# Replacing side chains in a minibinder for ureidoglycolate lyase

Our target is ureidoglycolate lyase from Pseudomonadota.

Target sequence: MTRTIKAEPLTPEALAPWGQVLTSNGGPAQRDEYATSTDNLRGHAKLNVTFMRVADRAPRIKAIERHPHSMQLFVPMNGVRYLAVVCPALPDGGPDIANIRAFVAHGGQAVNYDAGVWHGPLCVLDKPGDFTMIRHDDGGPEDTELVMVDETIEVELPE

Starting binder sequence: MLKLTENEKKQIKKILNIVINSLKNRFETFKAPLKAGSLNYDNVVDYAKKMVDYLVDYRFGGFSEEKKEKIKELLMEILKKFIKEYIEEFKQ

This is the structural model for those sequences.
């Protein structure tokens, strides 16, 4: 089964149920603090700083994941556009696939997902993207939960 | 032959752990259908294959199709053994 959703512009307000957007306010100076949003729910897990090179791909959603015990911050390093994909939780905690949303981020926006929220892996647009990814990681099996989407969800980009 | 850097080997191990964990997290979801016969070994393998295909394409998207396919085959060989043993323990 295939369906199409429309991507929306990424804004702090739109992402608020799932996390924060680190972005310029357009002014001459800015220093915003996000430390209170960097949850580490397992005291033994260490801060992991990872460089990622992600190939660009067609804007489709085939999987949703979460990190139950850690925030996850993605910082674009080479100005690439990307999709930030998010999903509400059902009452039983599983992903509410019917209500998946996708946001188009410009390369000056970073996203910081709260611990335990359902989100998609990055979908990089236009060209391969370079990102710094930061989360608390103990290397164990409980770091990541992945759920495959039974349908193909195409994402229509805005003009 | 499949040539991998140490970091690539680490990422392959992480992919394996993600798939195993995701299968285990669905244990209660699989339990009743497996007992009833509406879900079987091949169905669980097919689900695992979807996860492997997605994760390899995502994490190794810049690799040649040949190299990605070899990585997928390696992962599926390991996962098929795990799934078989897991389902057999469930029937006990």
């Amino acid at each position: 089964m295939t369906r199409t959703i429309k991507a929306e512009p990424l804004t702090p307000e739109a992402l608020a149920p799932w996390g924060q957007v680190l972005t310029s306010n357009g002014g001459p100076a800015q220093r915003d603090e996000y430390a209170t949003s960097t949850d580490n729910l397992r005291g033994h897990a260490k801060l992991n700083v990872t460089f990622m090179r992600v190939a660009d791909r067609a804007p489709r959603i085939k999987a949703i994941e979460r990190h139950p015990h850690s925030m996850q911050l993605f910082v674009p390093m080479n100005g690439v556009r990307y999709l930030a994909v998010v999903c509400p939780a059902l009452p039983d905690g599983g992903p509410d696939i019917a209500n998946i949303r996708a946001f188009v981020a410009h390369g000056g926006q970073a996203v910081n997902y709260d611990a335990g929220v359902w989100h998609g892996p990055l979908c990089v647009l236009d060209k391969p993207g370079d990102f710094t990814m930061i989360r608390h990681d103990d290397g164990g099996p409980e770091d990541t939960e992945l759920v495959m989407v039974d349908e193909t969800i195409e994402v229509e980009l805005p003009e | 032959m499949l040539k991998l850097t140490e970091n690539e080997k680490k990422q392959i191990k992480k992919i394996l752990n993600i798939v195993i964990n995701s299968l285990k997290n669905r244990f209660e979801t699989f339990k009743a259908p497996l007992k009833a016969g509406s879900l079987n070994y091949d169905n669980v393998v097919d689900y695992a294959k979807k996860m492997v295909d997605y994760l390899v394409d995502y994490r190794f998207g810049g690799f040649s199709e040949e190299k990605k396919e070899k990585i997928k085959e390696l992962l599926m060989e390991i996962l098929k053994k795990f799934i078989k043993e897991y389902i057999e323990e469930f029937k006990q």

Every structure and every effect on binding that we discuss is computed, not measured.

## K14I, S22M and G61F

We begin with K14I, S22M and G61F, and get a far poorer predicted binder. In the starting binder's first helix, Lys14 forms a salt bridge with target Asp137, and Ser22 hydrogen-bonds to the backbone of target Leu146. Gly61, in a binder loop, just grazes target Ala55. Methionine lacks serine's hydroxyl, which may matter, but the variant cannot be placed reliably on the target, so we have no new contacts to inspect. The starting design remains the current lead.

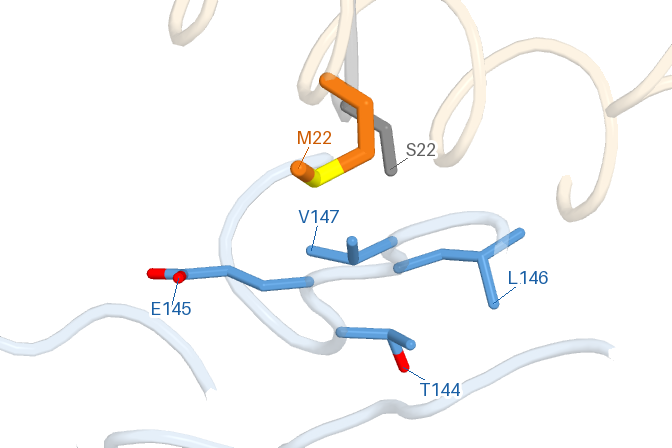
S22M beside target Thr144, Glu145, Leu146 and Val147, with the old side chain in gray, the new one in orange and target residues in blue. The close-ups each come from a single predicted structure, whose polar contacts are dashed; a bond that most other predictions lack is treated as absent in the text.

## K14E, I18T and K91L

Together, K14E, I18T and K91L make a better predicted binder. Binder Glu14 gives up the salt bridge, and the smaller Thr18 keeps touching target Thr144 while letting go of target Leu146. Position 91, in the third helix, has no lasting contact either way.

So where is the gain? Possibly elsewhere along the first helix: binder Asn17 now hydrogen-bonds to the backbone of target Gly139 and rests on Pro141, while binder Asn25 hydrogen-bonds to target Glu145. We can't credit any one replacement, and all three go into the current lead.

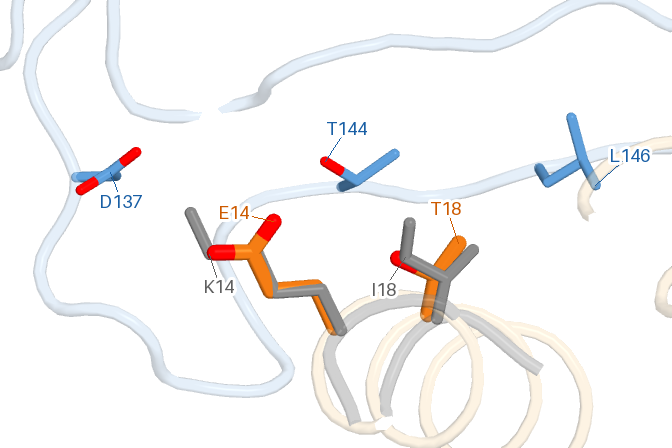
I18T and K14E with target Asp137, Thr144 and Leu146.

## N21L, Y47F and Y54L

The variant with N21L, Y47F and Y54L is a poorer predicted binder, so we set it aside. Asn21, in the binder's first helix, hydrogen-bonds to the target backbone at Pro141 and Thr144. Leucine cannot, and lies against the target's acidic Glu142 and Glu145.

In the binder's second helix, Tyr47 touches target Met148 and hydrogen-bonds to its backbone, whereas Phe47 makes no lasting contact. Binder Leu54 still meets target Lys62, Ala63 and Met148, but loses the tyrosine's hydrogen bond to Arg57 and its contact with Pro121. Any of these losses could contribute.

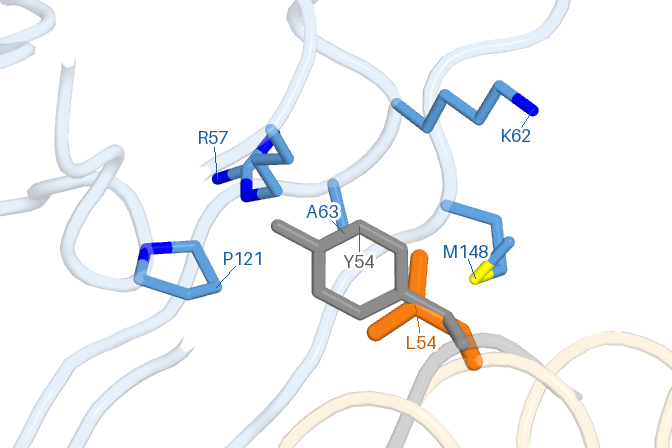
Y54L among target Arg57, Lys62, Ala63, Pro121 and Met148.

## K50Q and Y54F

With K50Q and Y54F we have a better predicted binder, and both are carried forward. Gln50, in the binder's second helix, lies against target Met148 just as lysine does. Binder Phe54 loses the hydrogen bond to target Arg57 but packs against that residue, along with Lys62, Ala63, Pro121 and Met148. The ring seems to matter more here than the hydroxyl, although removing the charge at position 50 could also explain the gain.

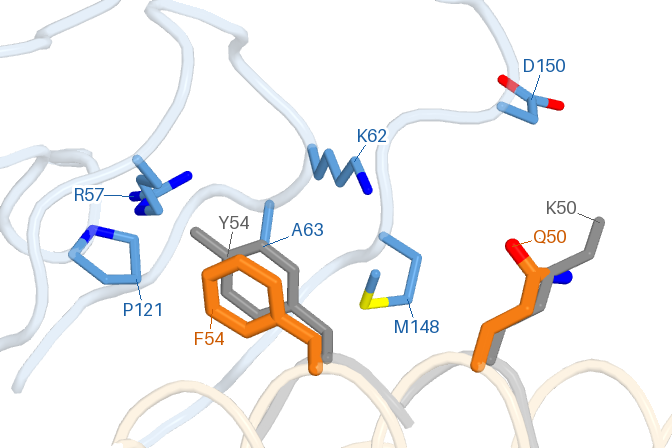
Y54F and K50Q with target Arg57, Lys62, Ala63, Pro121, Met148 and Asp150.

## N21R, Q50A and M51E

Now take N21R, Q50A and M51E: the result is a much poorer predicted binder. Binder Arg21 gains a salt bridge to target Glu145 but loses the bond to Thr144's backbone, and binder Asn25 loses its hold on that same glutamate. Binder Ala50 hardly reaches target Met148. Next door, Glu51 puts a charge against target Leu146 and Met148, a greasy surface that probably suits methionine better. We keep the current lead.

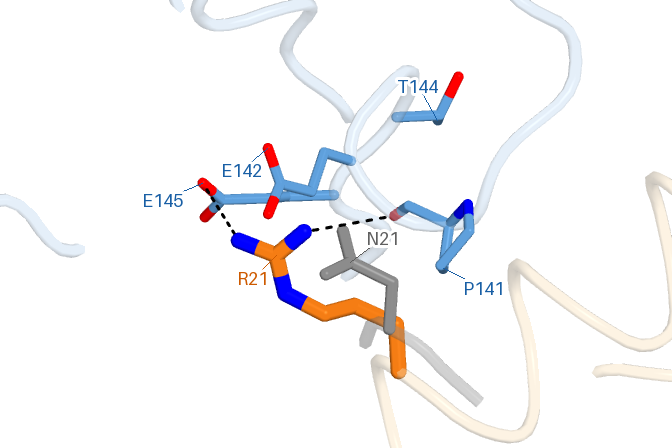
N21R near target Pro141, Glu142, Thr144 and Glu145.

## N25R, F54W and Y58R

N25R, F54W and Y58R yield a poorer predicted binder and are dropped. Consider Tyr58 in the binder's second helix. It nestles against target Met52, Val54, Pro121 and Leu122, and hydrogen-bonds to the backbone of Leu122. Arginine keeps only the Pro121 contact, a plausible cost. Binder Arg25 forms a salt bridge with target Glu145 but approaches the like charge of target Arg66, while binder Trp54 trades target Arg57 for Leu146.

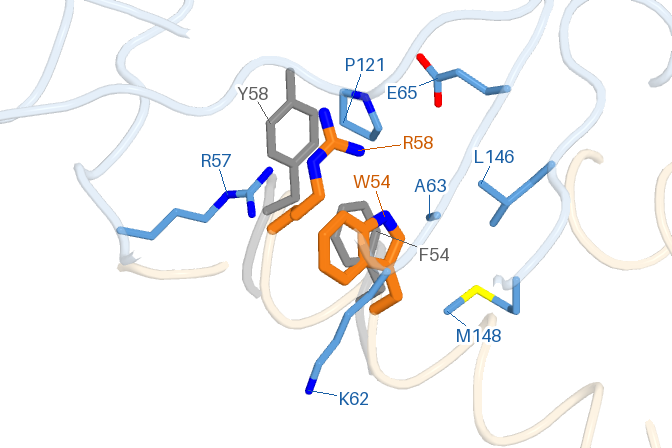
F54W and Y58R with target residues including Arg57, Lys62, Pro121, Leu146 and Met148.

## N21H, Y47R and L55E

Combining N21H, Y47R and L55E produces a far poorer predicted binder, and the current lead stands. No dependable bound arrangement emerges, so we can reason only from what is removed. Binder Asn21 and Tyr47 both bond to the target backbone, and Leu55, in the second helix, covers target Leu146. A glutamate there would presumably be costly to bury.

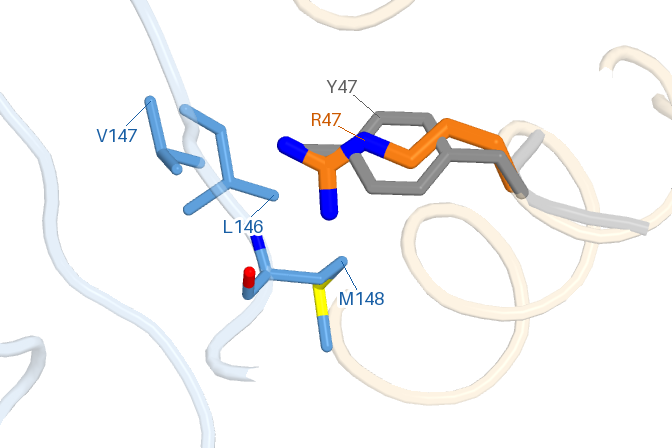
Y47R, with the variant laid onto the earlier design's pose, beside target Leu146, Val147 and Met148.

## Y47W, F54H and Y58F

What about Y47W, F54H and Y58F? This variant is a much poorer predicted binder, and we leave it behind. Binder Trp47 loses target Met148, and the more polar His54 loses target Arg57 and Lys62 while picking up Leu146. Binder Phe58 preserves the tyrosine's packing but cannot make its hydrogen bond. Contacts change in the first helix too: binder Thr18 takes over from Ser22 in packing against target Leu146, and binder Asn25 releases target Glu145. Simply having rings at these positions is apparently not enough.

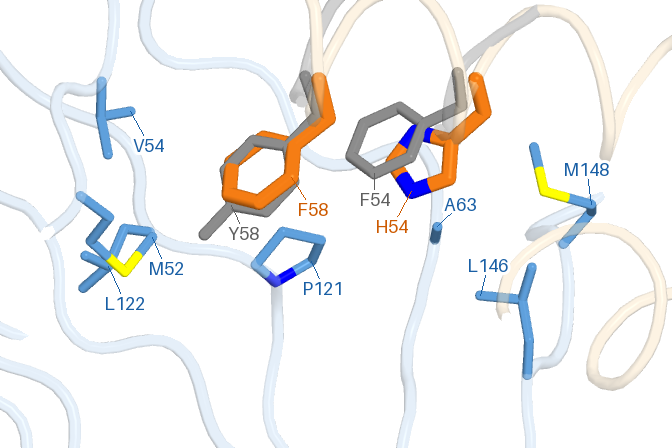
F54H and Y58F with target Met52, Val54, Ala63, Pro121, Leu122, Leu146 and Met148.

## Y47L, L55I and Y58F

From Y47L, L55I and Y58F comes a far poorer predicted binder, so none is kept. Notice how much packing survives: binder Leu47 still meets target Met148, binder Ile55 still meets target Leu146, and Phe58 retains its neighbors. What disappears is the hydrogen bonding from both tyrosines to the target backbone, along with binder Phe54's contact with target Arg57. That suggests the hydroxyls matter, though isoleucine's different shape may contribute.

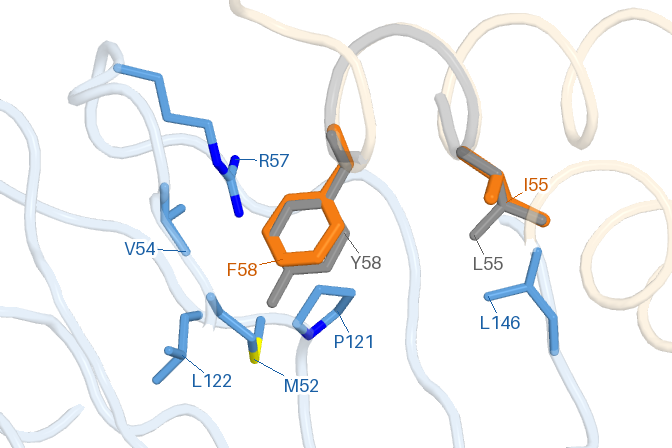
Y58F and L55I with target Met52, Val54, Arg57, Pro121, Leu122 and Leu146.

## N21M, Y58I and G61I

The variant carrying N21M, Y58I and G61I is a much poorer predicted binder than the current lead, which stays. Binder Met21 touches target Pro141 and Glu142 without asparagine's hydrogen bonds. Binder Ile58 only brushes target Pro121, and seems too short to fill the tyrosine's place. Binder Ile61 does settle against target Ala55, but that evidently fails to compensate.

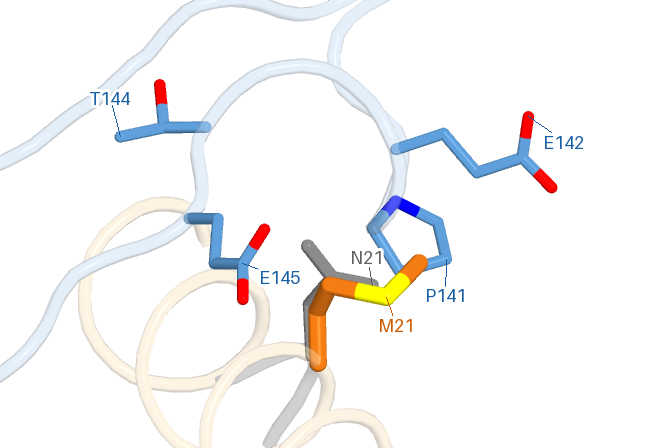
N21M beside target Pro141, Glu142, Thr144 and Glu145.

## N21G, N25A and F82W

Now take N21G, N25A and F82W: this is a better predicted binder, and it becomes the current lead. Binder Gly21 gives up the backbone hydrogen bonds and scarcely meets target Pro141. Binder Ala25 still touches target Glu145, without a hydrogen bond, and position 82 in the third helix has no lasting target contact before or after. Meanwhile, binder Asn17 gains packing against target Gly140.

The contacts don't readily explain the gain. Smaller side chains might let the first helix sit more comfortably, or tryptophan might affect the binder's own fold. We do learn that these asparagines are dispensable in this combination.

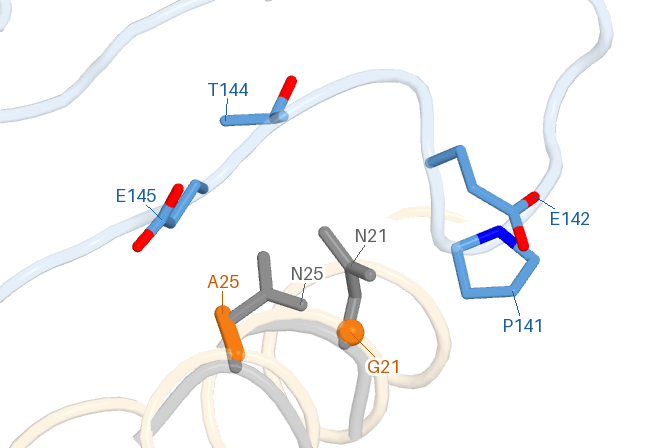
N21G and N25A with target Pro141, Glu142, Thr144 and Glu145.

## L2V, I12A and N43M

L2V, I12A and N43M leave predicted binding about the same. These binder positions lie in a loop, the first helix and the second helix, respectively, and none engages the target steadily with either side chain. The current lead is unchanged.

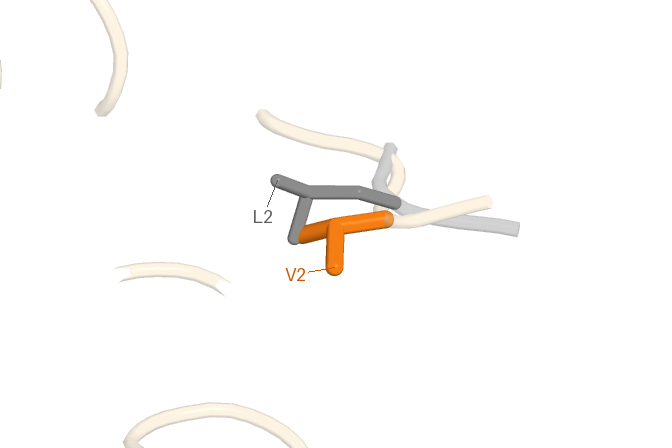
L2V, with no target residue near enough to draw.

## Q11S and E85P

With Q11S and E85P, we get a comparable predicted binder, and neither is adopted. Neither position holds a target contact before or after. You might expect proline to disturb the binder's third helix, but no net penalty shows when it is paired with this serine in the first.

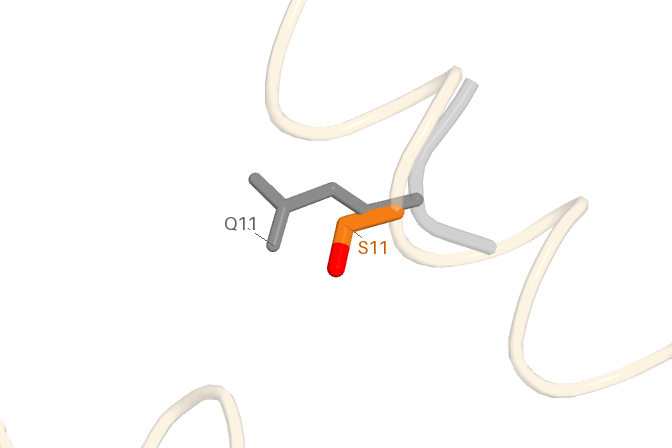
Q11S, with no target residue close enough to show.

## S22E, A25S and Y58W

S22E, A25S and Y58W give us a far poorer predicted binder and go no further. Binder Ser22 fits against target Leu146 and bonds to its backbone, whereas the longer, charged glutamate merely skims Leu146 and Val147. Binder Ser25 loses target Glu145. Binder Trp58 retains a hydrogen bond to the backbone of target Leu122 and still touches Met52 and Pro121, yet it no longer packs against Val54 or Leu122. Shape may therefore count at position 58 as well as hydrogen bonding.

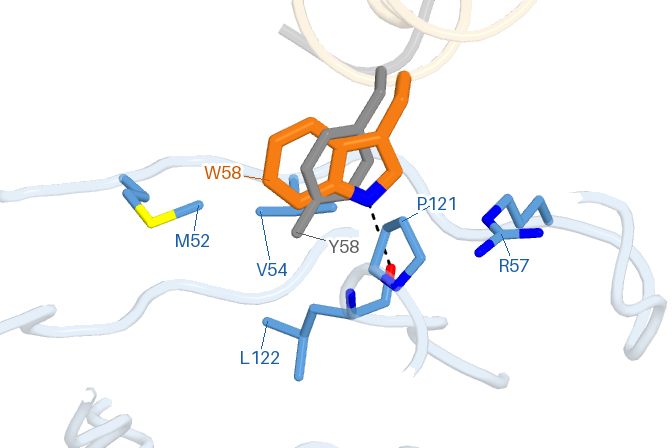
Y58W among target Met52, Val54, Arg57, Pro121 and Leu122.

## T18L, A25R and Y58I

Put in T18L, A25R and Y58I, and the design is a much poorer predicted binder. There are new contacts: binder Leu18 reaches target Leu146, and binder Arg25 bonds to the target backbone at Pro141 and Thr144. But binder Ile58 touches only target Arg57, abandoning the tyrosine's site. Binder Asn17 and Ser22 also stop packing against target Gly140 and Leu146, respectively. The losses appear to outweigh the gains, and we retain the current lead.

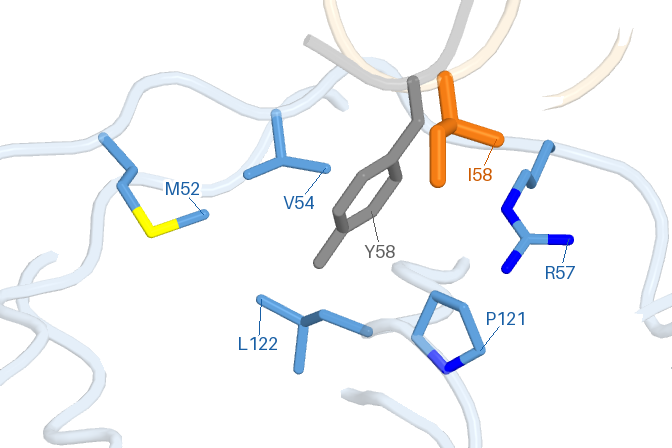
Y58I with target Met52, Val54, Arg57, Pro121 and Leu122.

## M1S, K3N and E77D

M1S, K3N and E77D make neither a clearly better nor a clearly poorer predicted binder. Positions 1 and 3 sit in the binder's opening loop and position 77 in its third helix, all without lasting target contacts in either version. We don't carry them forward.

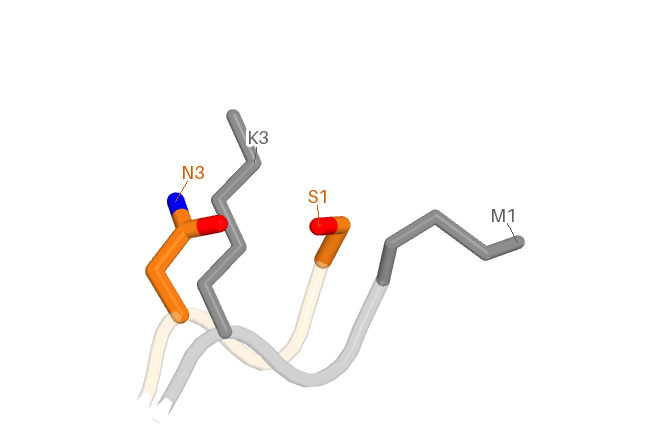
M1S and K3N, with no target residue within drawing range.

## K14E, I18T, N21G, N25A, K50Q, Y54F, F82W and K91L together

These eight replacements give our best design, a far better predicted binder than the start, with a confidently modelled interface.

Final sequence: MLKLTENEKKQIKEILNTVIGSLKARFETFKAPLKAGSLNYDNVVDYAKQMVDFLVDYRFGGFSEEKKEKIKELLMEILKKWIKEYIEEFLQ

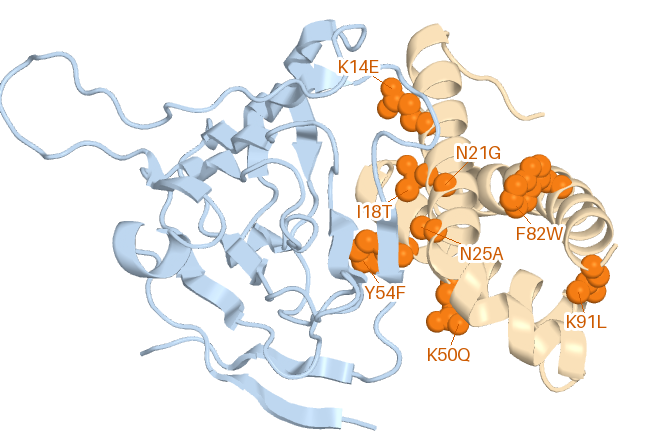
The whole final complex, with the target in pale blue, the binder in pale orange and side chains that differ from the start as orange spheres.

So what does this target want? On the binder's second helix, the predictions favor hydrophobic packing flanked by hydrogen bonds to the target backbone. That means tyrosines at 47 and 58, bonding to target Met148 and Leu122. Every variant replacing either tyrosine is a poorer predicted binder, though always with other replacements present. Between them, the favored set is Gln50 against target Met148, Phe54 against target Lys62, Ala63, Pro121 and Met148, and nonpolar Met51 and Leu55 over target Leu146.

On the first helix, the predictions favor compact side chains: Asn17 and Ser22 bonding to the target backbone at Gly139 and Leu146, Thr18 against target Thr144, glycine at 21, and Ala25 against target Glu145. With the caution that no replacement is tested alone, they argue against long side chains at binder positions 21, 22 and 25, against glutamate at 51 or 55, and against giving up either tyrosine, even for another aromatic ring.